A phenylalanine on a helix near the N-terminus of the mannitol repressor from Gammaproteobacteria lay at the heart of the site studied here, a largely helical surface with nonpolar side chains bordered by charged ones. A 73-residue minibinder was modelled against it. All structures and binding effects were computed rather than measured, and the predictions may be mistaken.

Target sequence: MDTELSSEEERLVFIIRATNVVETMMKRVISAFIEAPEHRLGFVNSYLLNNSTMSFGAKVKLILVIAKELSLKVDKNAFHVLLSRRNAFAHQDHLESVRLMSQPDGTPNVSFVVESIKSSGTLEAVSQKQAFSEFVRAHAGVESDLNRLIASLEK

Starting binder sequence: MSEEDEEFLVNRLMTEFVRAVDNGELSPEAQEWFLQELERLYERSKSPEVRRMVVAFFRFVKEEIEEIEERRQ

Predicted complex (target, then binder):
């Protein structure tokens, strides 16, 4: 398998696309919960639930409230980890990271770091590979929980 | 199969893989099955984006298998 991209760039593509899948699922849960009529789904999804109107993080907050209202347990930590790691990758300057790592010795496929804010308020660097692993595991839990919510609401 | 269907398939494989790892159910047969399913999707997909997702996850799967093997030393 070959994509002409570095492993770091492939991970970024994965996170972007996987996040879009989660967001589509979150919109589906929210739309089902509020009982949006089918002829209004276009408006709800395109204008009300659009990222410029309601951020990914705001949708997560709604999902947690919906889960509580339905008395369904979800892994809140998985949702927060997902958001944290997605945000860390979204703030990463791919071109800047490549330039910084290639200067000392010209090594390809350097270890990239992503930065996240600790609960203490300080900035912490985590290897991109580790952050990707944490994203994948959180994403799997989030997707599983969202599927349960969808199944409950669309009975 | 549409691009959206392929993206959902990658996400489903991801969920199943993580579950298998967490439950200690990642037998050698299961390992081969996940790698084969990802290869099949890579070969059949006409979407550059899906192919990139598949490669990223394929690498993750291989790395996880290697880590499990290292723990058994």
């Amino acid at each position: 398998m070959d994509t002409e991209l570095s492993s770091e760039e492939e991970r970024l593509v994965f996170i972007i696309r996987a996040t879009n899948v989660v967001e589509t699922m979150m919109k589906r849960v929210i739309s089902a919960f509020i009982e949006a009529p089918e002829h209004r789904l276009g408006f709800v999804n395109s204008y009300l639930l659009n990222n410029s109107t309601m951020s990914f993080g705001a949708k997560v907050k709604l999902i947690l409230v919906i889960a509580k209202e339905l008395s369904l347990k979800v892994d809140k930590n998985a949702f927060h980890v997902l958001l944290s790691r997605r945000n860390a990758f979204a703030h990463q300057d791919h071109l800047e990271s490549v330039r910084l790592m290639s200067q000392p010795d010209g090594t390809p496929n350097v270890s990239f770091v992503v930065e996240s804010i600790k609960s203490s308020g300080t900035l912490e660097a985590v290897s991109q590979k580790q952050a990707f692993s944490e994203f994948v595991r959180a994403h799997a839990g989030v997707e599983s929980d969202l599927n349960r919510l969808i199944a409950s609401l669309e009975k | 199969m549409s691009e959206e269907d392929e993206e959902f398939l990658v996400n489903r494989l991801m969920t199943e893989f993580v579950r298998a790892v967490d439950n200690g159910e990642l037998s050698p047969e299961a390992q081969e099955w996940f790698l084969q399913e990802l290869e099949r999707l890579y070969e059949r997909s006409k979407s550059p984006e899906v192919r990139r997702m598949v490669v990223a996850f394929f690498r993750f799967v291989k790395e996880e298998i290697e880590e499990i093997e290292e723990r058994r030393q």

In the starting model, binder helices 1 and 3 covered target Phe14 and Val136 and formed salt bridges with surrounding residues, including target Arg17 and Arg137. Helix 2 reached the target's N-terminus. Each round introduced mutations into the best binder so far, termed the reference.

In round 1, our calculations indicated that Tyr42Arg disfavored complex formation. Binder Tyr42, in helix 2, had packed against target Met1 and hydrogen-bonded to the backbone of Asp2. Arginine made no lasting contact, and binder Glu39 and Val55 also lost their hold on the target's N-terminus. The aromatic ring probably offered Met1 a better surface than a flexible, charged chain did, and it was retained.

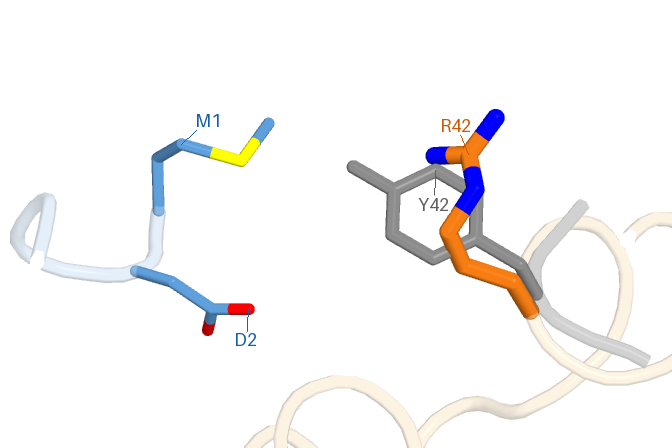
Tyr42Arg beside target Met1 and Asp2, with the old side chain in gray, the new one in orange and target residues in blue. Each close-up shows one of several predicted models, with close polar atoms joined by dashes; a bond that most other predictions lack is treated as absent in the text.

In round 2, the Thr15Ser variant was predicted to perform on par with the reference. Serine preserved the hydrogen bond from this helix 1 position to target Glu143 and packed against Ala140. The shared hydroxyl appeared to matter more than threonine's methyl group. The mutation was not adopted.

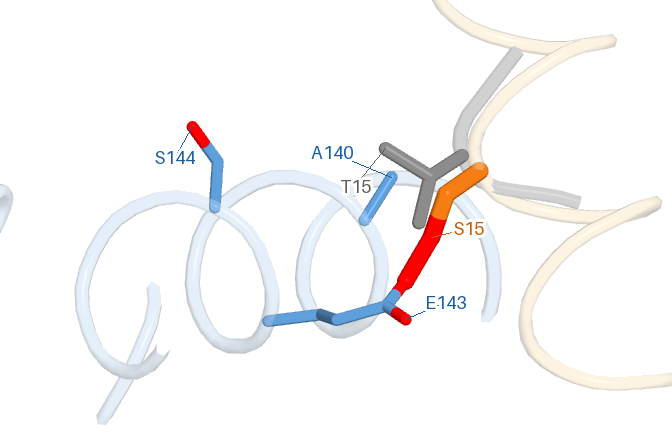
Thr15Ser with target Ala140, Glu143 and Ser144.

In round 3, variant Arg52Lys behaved in the model as an improved binder and became the reference. The helix 3 arginine had lain against target Thr3, Leu5 and Val13. Lysine kept Val13, packed against Glu10 and formed a salt bridge with Glu9, plausibly a better setting for a positive charge. Binder Ala56 also gained contact with target Phe132, while Tyr42 lost its backbone hydrogen bond.

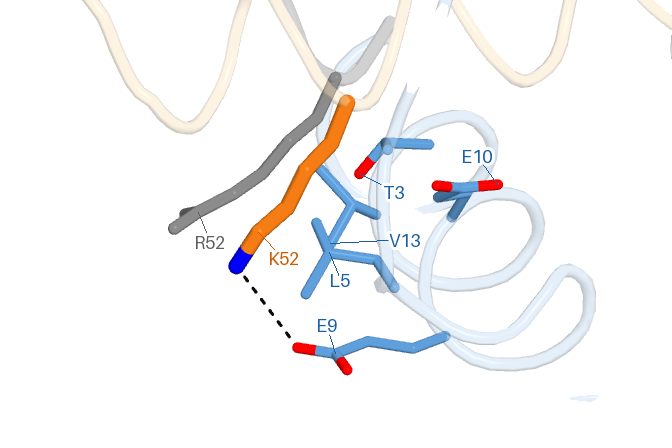
Arg52Lys with target Thr3, Leu5, Glu9, Glu10 and Val13.

In round 4, predicted binding by the Glu4Ala+Asn11Ser variant surpassed that of the reference, and both helix 1 mutations were carried forward. Binder position 4 had no stable contact in either form. At position 11, serine stayed against target Val21 but hydrogen-bonded to Glu143 instead of His139. Binder Phe8 gained packing with target Val21 and Thr24, and binder Thr15 with Ala140. The smaller serine may have let the helix settle closer, and alanine favors helices, but their contributions were not separated.

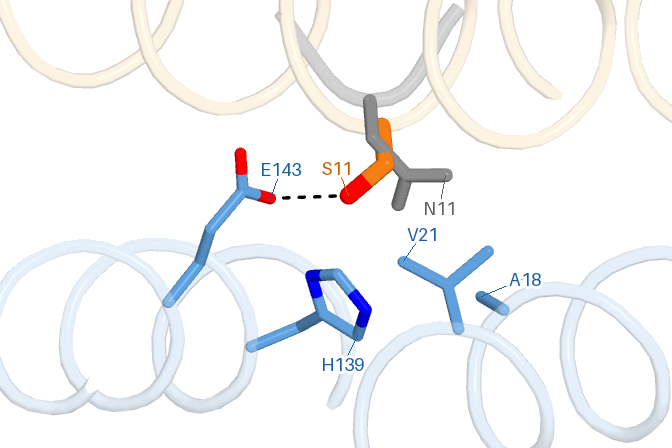
Asn11Ser with target Ala18, Val21, His139 and Glu143.

In round 5, the calculations indicated that Arg12His was neutral toward complex formation. Both side chains at this helix 1 position only grazed target Glu143, so there was apparently little to lose or gain. Arginine remained.

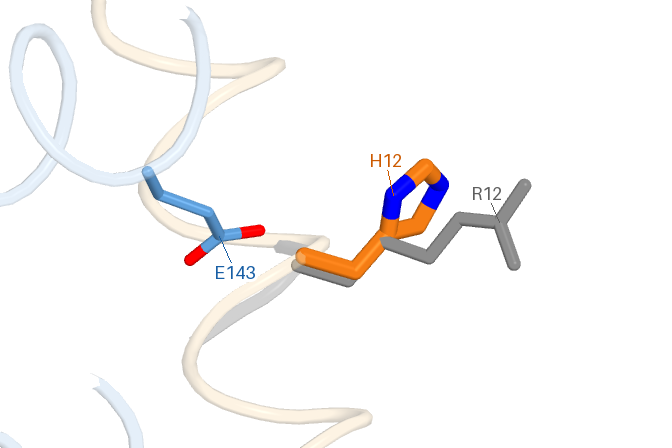
Arg12His beside target Glu143.

In round 6, the Ser27Thr+Arg59His variant performed comparably to the reference in the predictions and was not kept. Binder position 27, in a loop, engaged the target in neither form. In helix 3, histidine gave up Arg59's packing against target Ser7 and its salt bridge with Glu10. That ion pair seemed to contribute little, as is common for charges exposed to water.

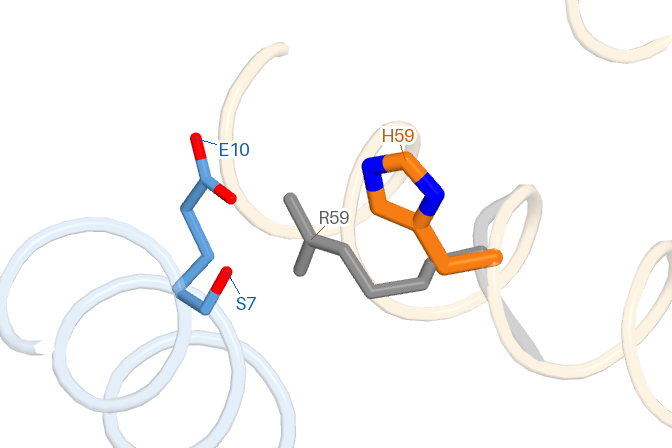
Arg59His with target Ser7 and Glu10.

In round 7, variant Val21Glu+Glu63Gln was modelled as a binder equivalent to the reference. In helix 1, the new glutamate formed a salt bridge with target Arg137, which valine had scarcely reached. In helix 3, glutamine lost the salt bridge that binder Glu63 had made with target Lys129. The changes may have offset each other, or both may have been minor. Neither was adopted.

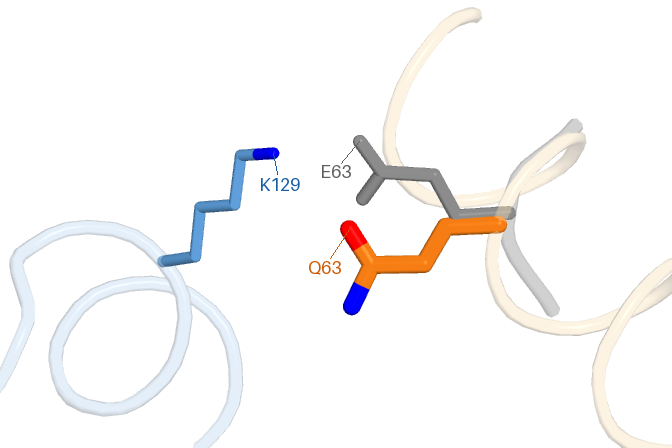
Glu63Gln beside target Lys129.

In round 8, computed binding by the Met14Asn+Phe60Val variant exceeded that of the reference, which it replaced. Binder Met14, in helix 1, had packed against target Phe14, Val136 and His139; asparagine instead hydrogen-bonded to the backbone of Val136. In helix 3, valine kept Phe60's contacts with target Phe132 and Val136 but not Ser133. Binder Arg12 and Val18 gained packing against target Glu143 and Arg137, respectively, while Ser11 lost its hydrogen bond. Two smaller side chains may have allowed a closer fit, although neither mutation was tested alone.

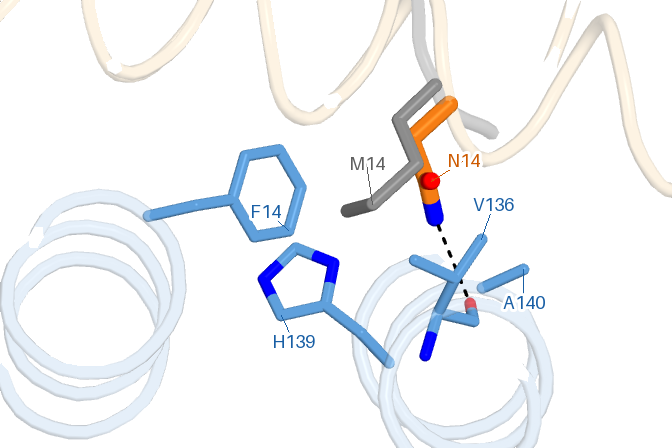
Met14Asn with target Phe14, Val136, His139 and Ala140.

In round 9, our calculations indicated that Glu7Gln+Thr15Asn strongly disfavored complex formation, and the variant was discarded. Binder Glu7 had formed a salt bridge with target Arg17, and Thr15 had packed against Ala140 and hydrogen-bonded to Glu143. Neither amide held a steady contact. The binder shifted, also losing the Glu3 salt bridge to target Arg17 and Phe8's packing against target Val21 and Met25. Removing two polar anchors probably unseated helix 1, though their shares of the loss were unresolved.

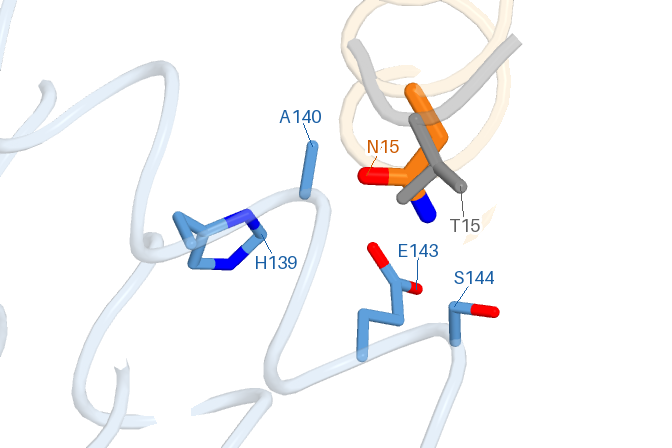
Thr15Asn with target His139, Ala140, Glu143 and Ser144.

In round 10, the Ser2Thr+Asn14Met variant was predicted to perform far worse than the reference and was set aside. Binder position 2, in a loop, had no stable contact before or after. Methionine recovered its packing against target Phe14, Val136 and His139 at the expense of the backbone hydrogen bond. Binder Ser11 and Arg59 gained hydrogen bonds, while Phe8 and Arg12 lost some packing. Position 14 was the likelier cause, suggesting that methionine, though present in earlier references, was a poor substitute for asparagine alongside Val60.

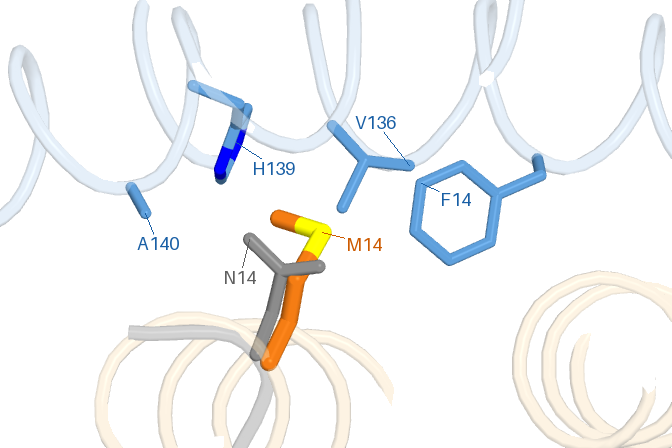
Asn14Met with target Phe14, Val136, His139 and Ala140.

In round 11, variant Lys52Leu behaved in the calculations much like the reference, so lysine stayed. Leucine lost the salt bridge to target Glu9 and packed against Thr3, Leu5 and Val13, as the original arginine had. Binder Tyr42 regained its hydrogen bond, and Ala56 lost contact with target Phe132. The salt bridge was therefore replaceable, perhaps because leucine suited those largely nonpolar neighbors better than arginine did.

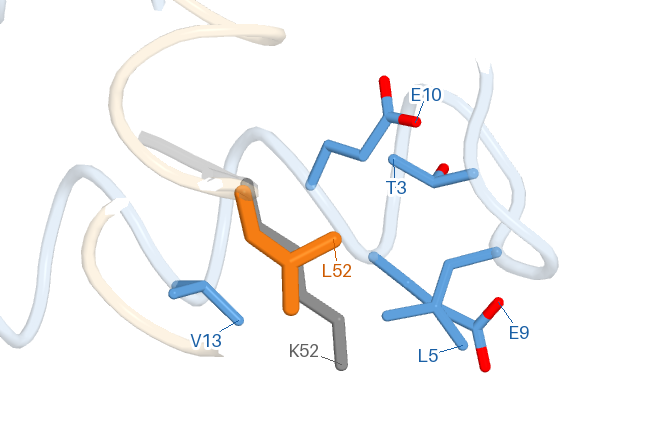
Lys52Leu with target Thr3, Leu5, Glu9, Glu10 and Val13.

In round 12, predicted binding by the Glu3Gly+Arg59Asn variant resembled that of the reference, which was unchanged. Glycine removed a helix 1 salt bridge to target Arg17, and binder Glu49 lost its bridge to the same residue. Asparagine gave up Arg59's bridges to target Asp2 and Glu10 and its packing against Ser7. As in round 6, Arg59 appeared dispensable, and Arg17 did not seem to need all its acidic partners.

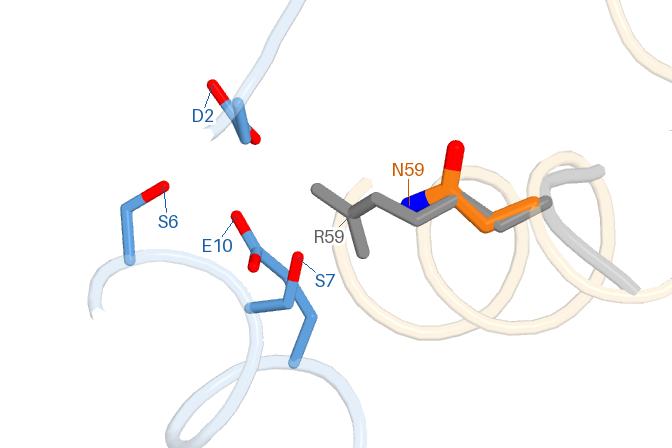
Arg59Asn with target Asp2, Ser6, Ser7 and Glu10.

In round 13, the calculations indicated that Phe8Tyr+Glu49Asp had little net effect on complex formation, and neither mutation was kept. At binder position 8, tyrosine stayed against target Met25 and exchanged packing with Val21 and Thr24 for a hydrogen bond to Asn147, possibly an even trade. In helix 3, the shorter aspartate preserved Glu49's packing against target Val13 and Arg17, along with the salt bridge.

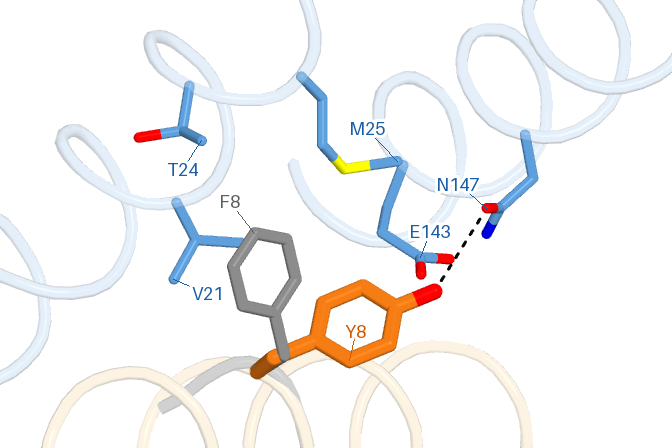
Phe8Tyr with target Val21, Thr24, Met25, Glu143 and Asn147.

In round 14, the Ala56His+Arg59Met variant performed far worse than the reference in the predictions and was dropped. No reliable binding arrangement emerged, so new contacts could not be assigned. Binder Ala56, in helix 3, had nestled against target Glu10, Phe14 and Phe132. Because Arg59 and its salt bridges had twice been replaced without clear cost, crowding by the histidine ring was the more plausible explanation.

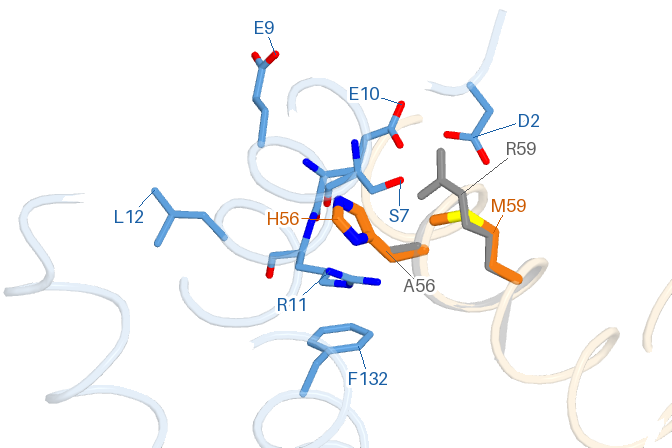
Ala56His+Arg59Met laid onto the reference pose, near target Asp2, Ser7, Glu10 and Phe132.

In round 15, variant Glu49Lys+Ala56Glu was modelled as a severely compromised binder and was not adopted. Its placement on the target was too uncertain to interpret. In the reference arrangement, lysine would face target Arg17, turning attraction into repulsion, and glutamate would bring bulk and negative charge beside target Glu10 and the two phenylalanines. Either could have been responsible, although this was the second large loss to accompany a bigger residue at binder position 56.

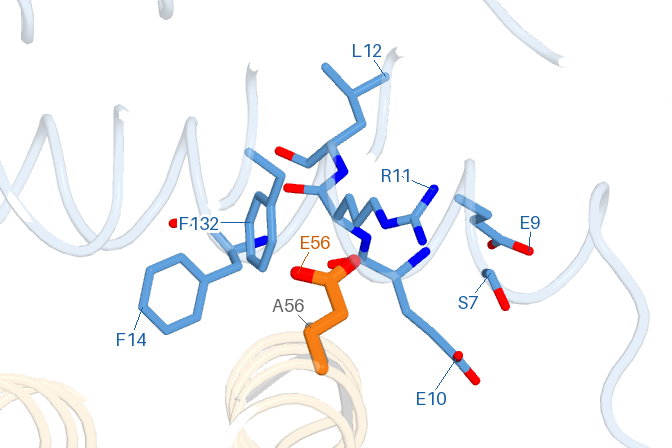
Ala56Glu laid onto the reference pose, near target Glu10, Phe14 and Phe132.

In round 16, computed binding by the Arg12Lys+Met53Ala variant trailed far behind that of the reference, which stood. The model yielded no dependable complex. Binder Arg12 had by then formed a salt bridge with target Glu143, and Met53, in helix 3, had packed against target Phe14 and Arg17. Lysine conserved the charge, whereas alanine removed most of a nonpolar side chain. A gap over target Phe14 was thus the likelier cause, but it was not isolated.

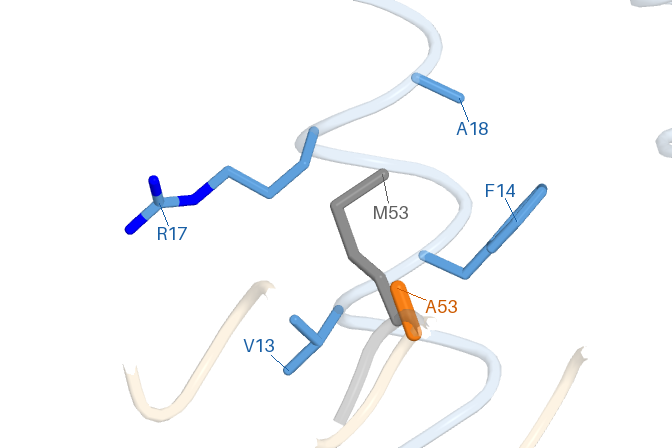
Met53Ala laid onto the reference pose, with target Val13, Phe14, Arg17 and Ala18.

In round 17, our calculations indicated that Val10Ile+Glu49Val was neutral toward complex formation, and the reference was retained. In helix 1, isoleucine packed against target Phe14 as valine had. At binder position 49, valine still touched target Arg17 but lost the salt bridge and the Val13 contact, which binder Met53 took up. An acid at position 49 therefore appeared optional.

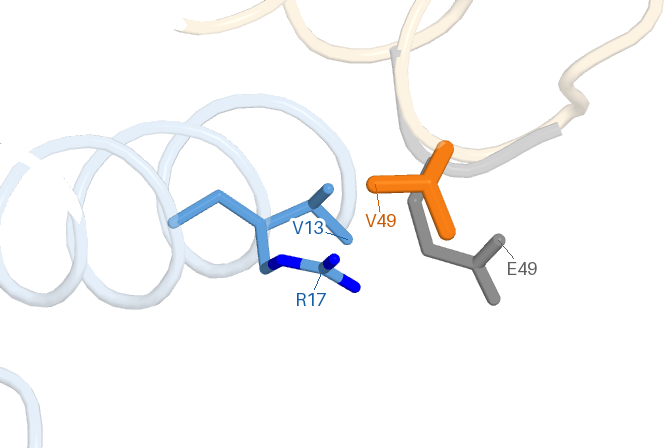
Glu49Val with target Val13 and Arg17.

In round 18, the Glu7Lys+Phe8Lys variant was predicted to perform much worse than the reference and was discarded. The binder took up a different position, with Lys7 against target His91 and Lys8 lacking a steady partner. The mutations reversed the charge facing target Arg17 and removed the ring that had covered Val21, Thr24 and Met25. Together, these changes probably made the original site unfavorable for helix 1.

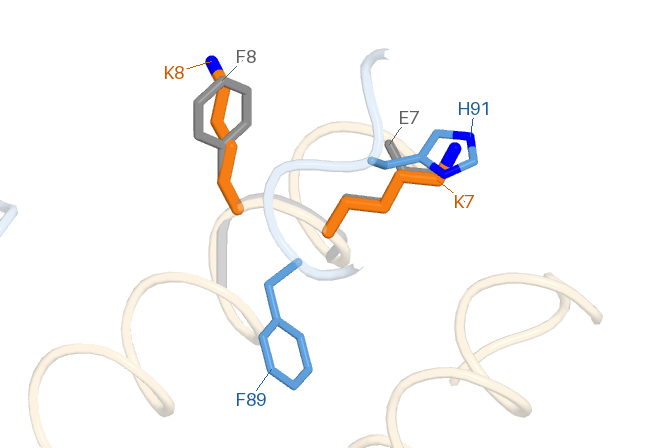
Glu7Lys+Phe8Lys near target Phe89 and His91, with the old binder laid onto the new pose.

In round 19, variant Asn14Ile behaved in the model as a markedly compromised binder and was not kept. Isoleucine packed against target Phe14 and His139, and binder Met53 gained contact with target Ala18, but the hydrogen bond to the Val136 backbone disappeared. This single mutation supported the inference from round 10 that added nonpolar packing did not compensate for the loss of the small, hydrogen-bonding amide.

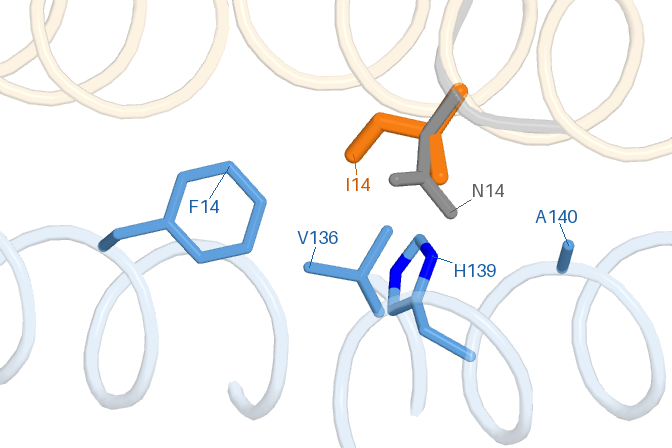
Asn14Ile with target Phe14, Val136, His139 and Ala140.

The best design overall was the round 8 variant, carrying Glu4Ala+Asn11Ser+Met14Asn+Arg52Lys+Phe60Val. It was predicted to bind far better than the starting design, and its interface was modelled with confidence.

Final binder sequence: MSEADEEFLVSRLNTEFVRAVDNGELSPEAQEWFLQELERLYERSKSPEVRKMVVAFFRVVKEEIEEIEERRQ

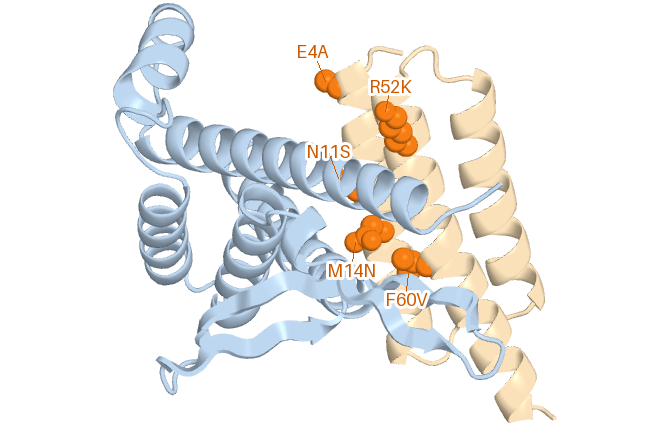
The final complex, with the target in pale blue, the binder in pale orange and side chains that differ from the start as orange spheres.

Overall, the predictions favored a close-fitting nonpolar surface over target Phe14, Phe132 and Val136, supplied by binder Val10, Met53, Ala56, Phe57 and Val60. Beside it they favored asparagine at binder position 14, bonded to the target backbone, which was the preference most directly tested. Helix 1 was further held by an acid at position 7 facing target Arg17, an aromatic ring at 8 against Met25, and a small hydroxyl residue at 15 facing Glu143. Serine at 11 accompanied a gain, and lysine or leucine served at 52. The salt bridges from binder positions 3, 49, 59 and 63 appeared replaceable.

The predictions argued against methionine or isoleucine at binder position 14 and, in the starting design, arginine at 42. On the less certain evidence of paired mutations, they also disfavored enlarging Ala56, truncating Met53, replacing Glu7 and Thr15 with amides, putting lysine on the nonpolar patch beneath Phe8, and placing positive charge opposite target Arg17.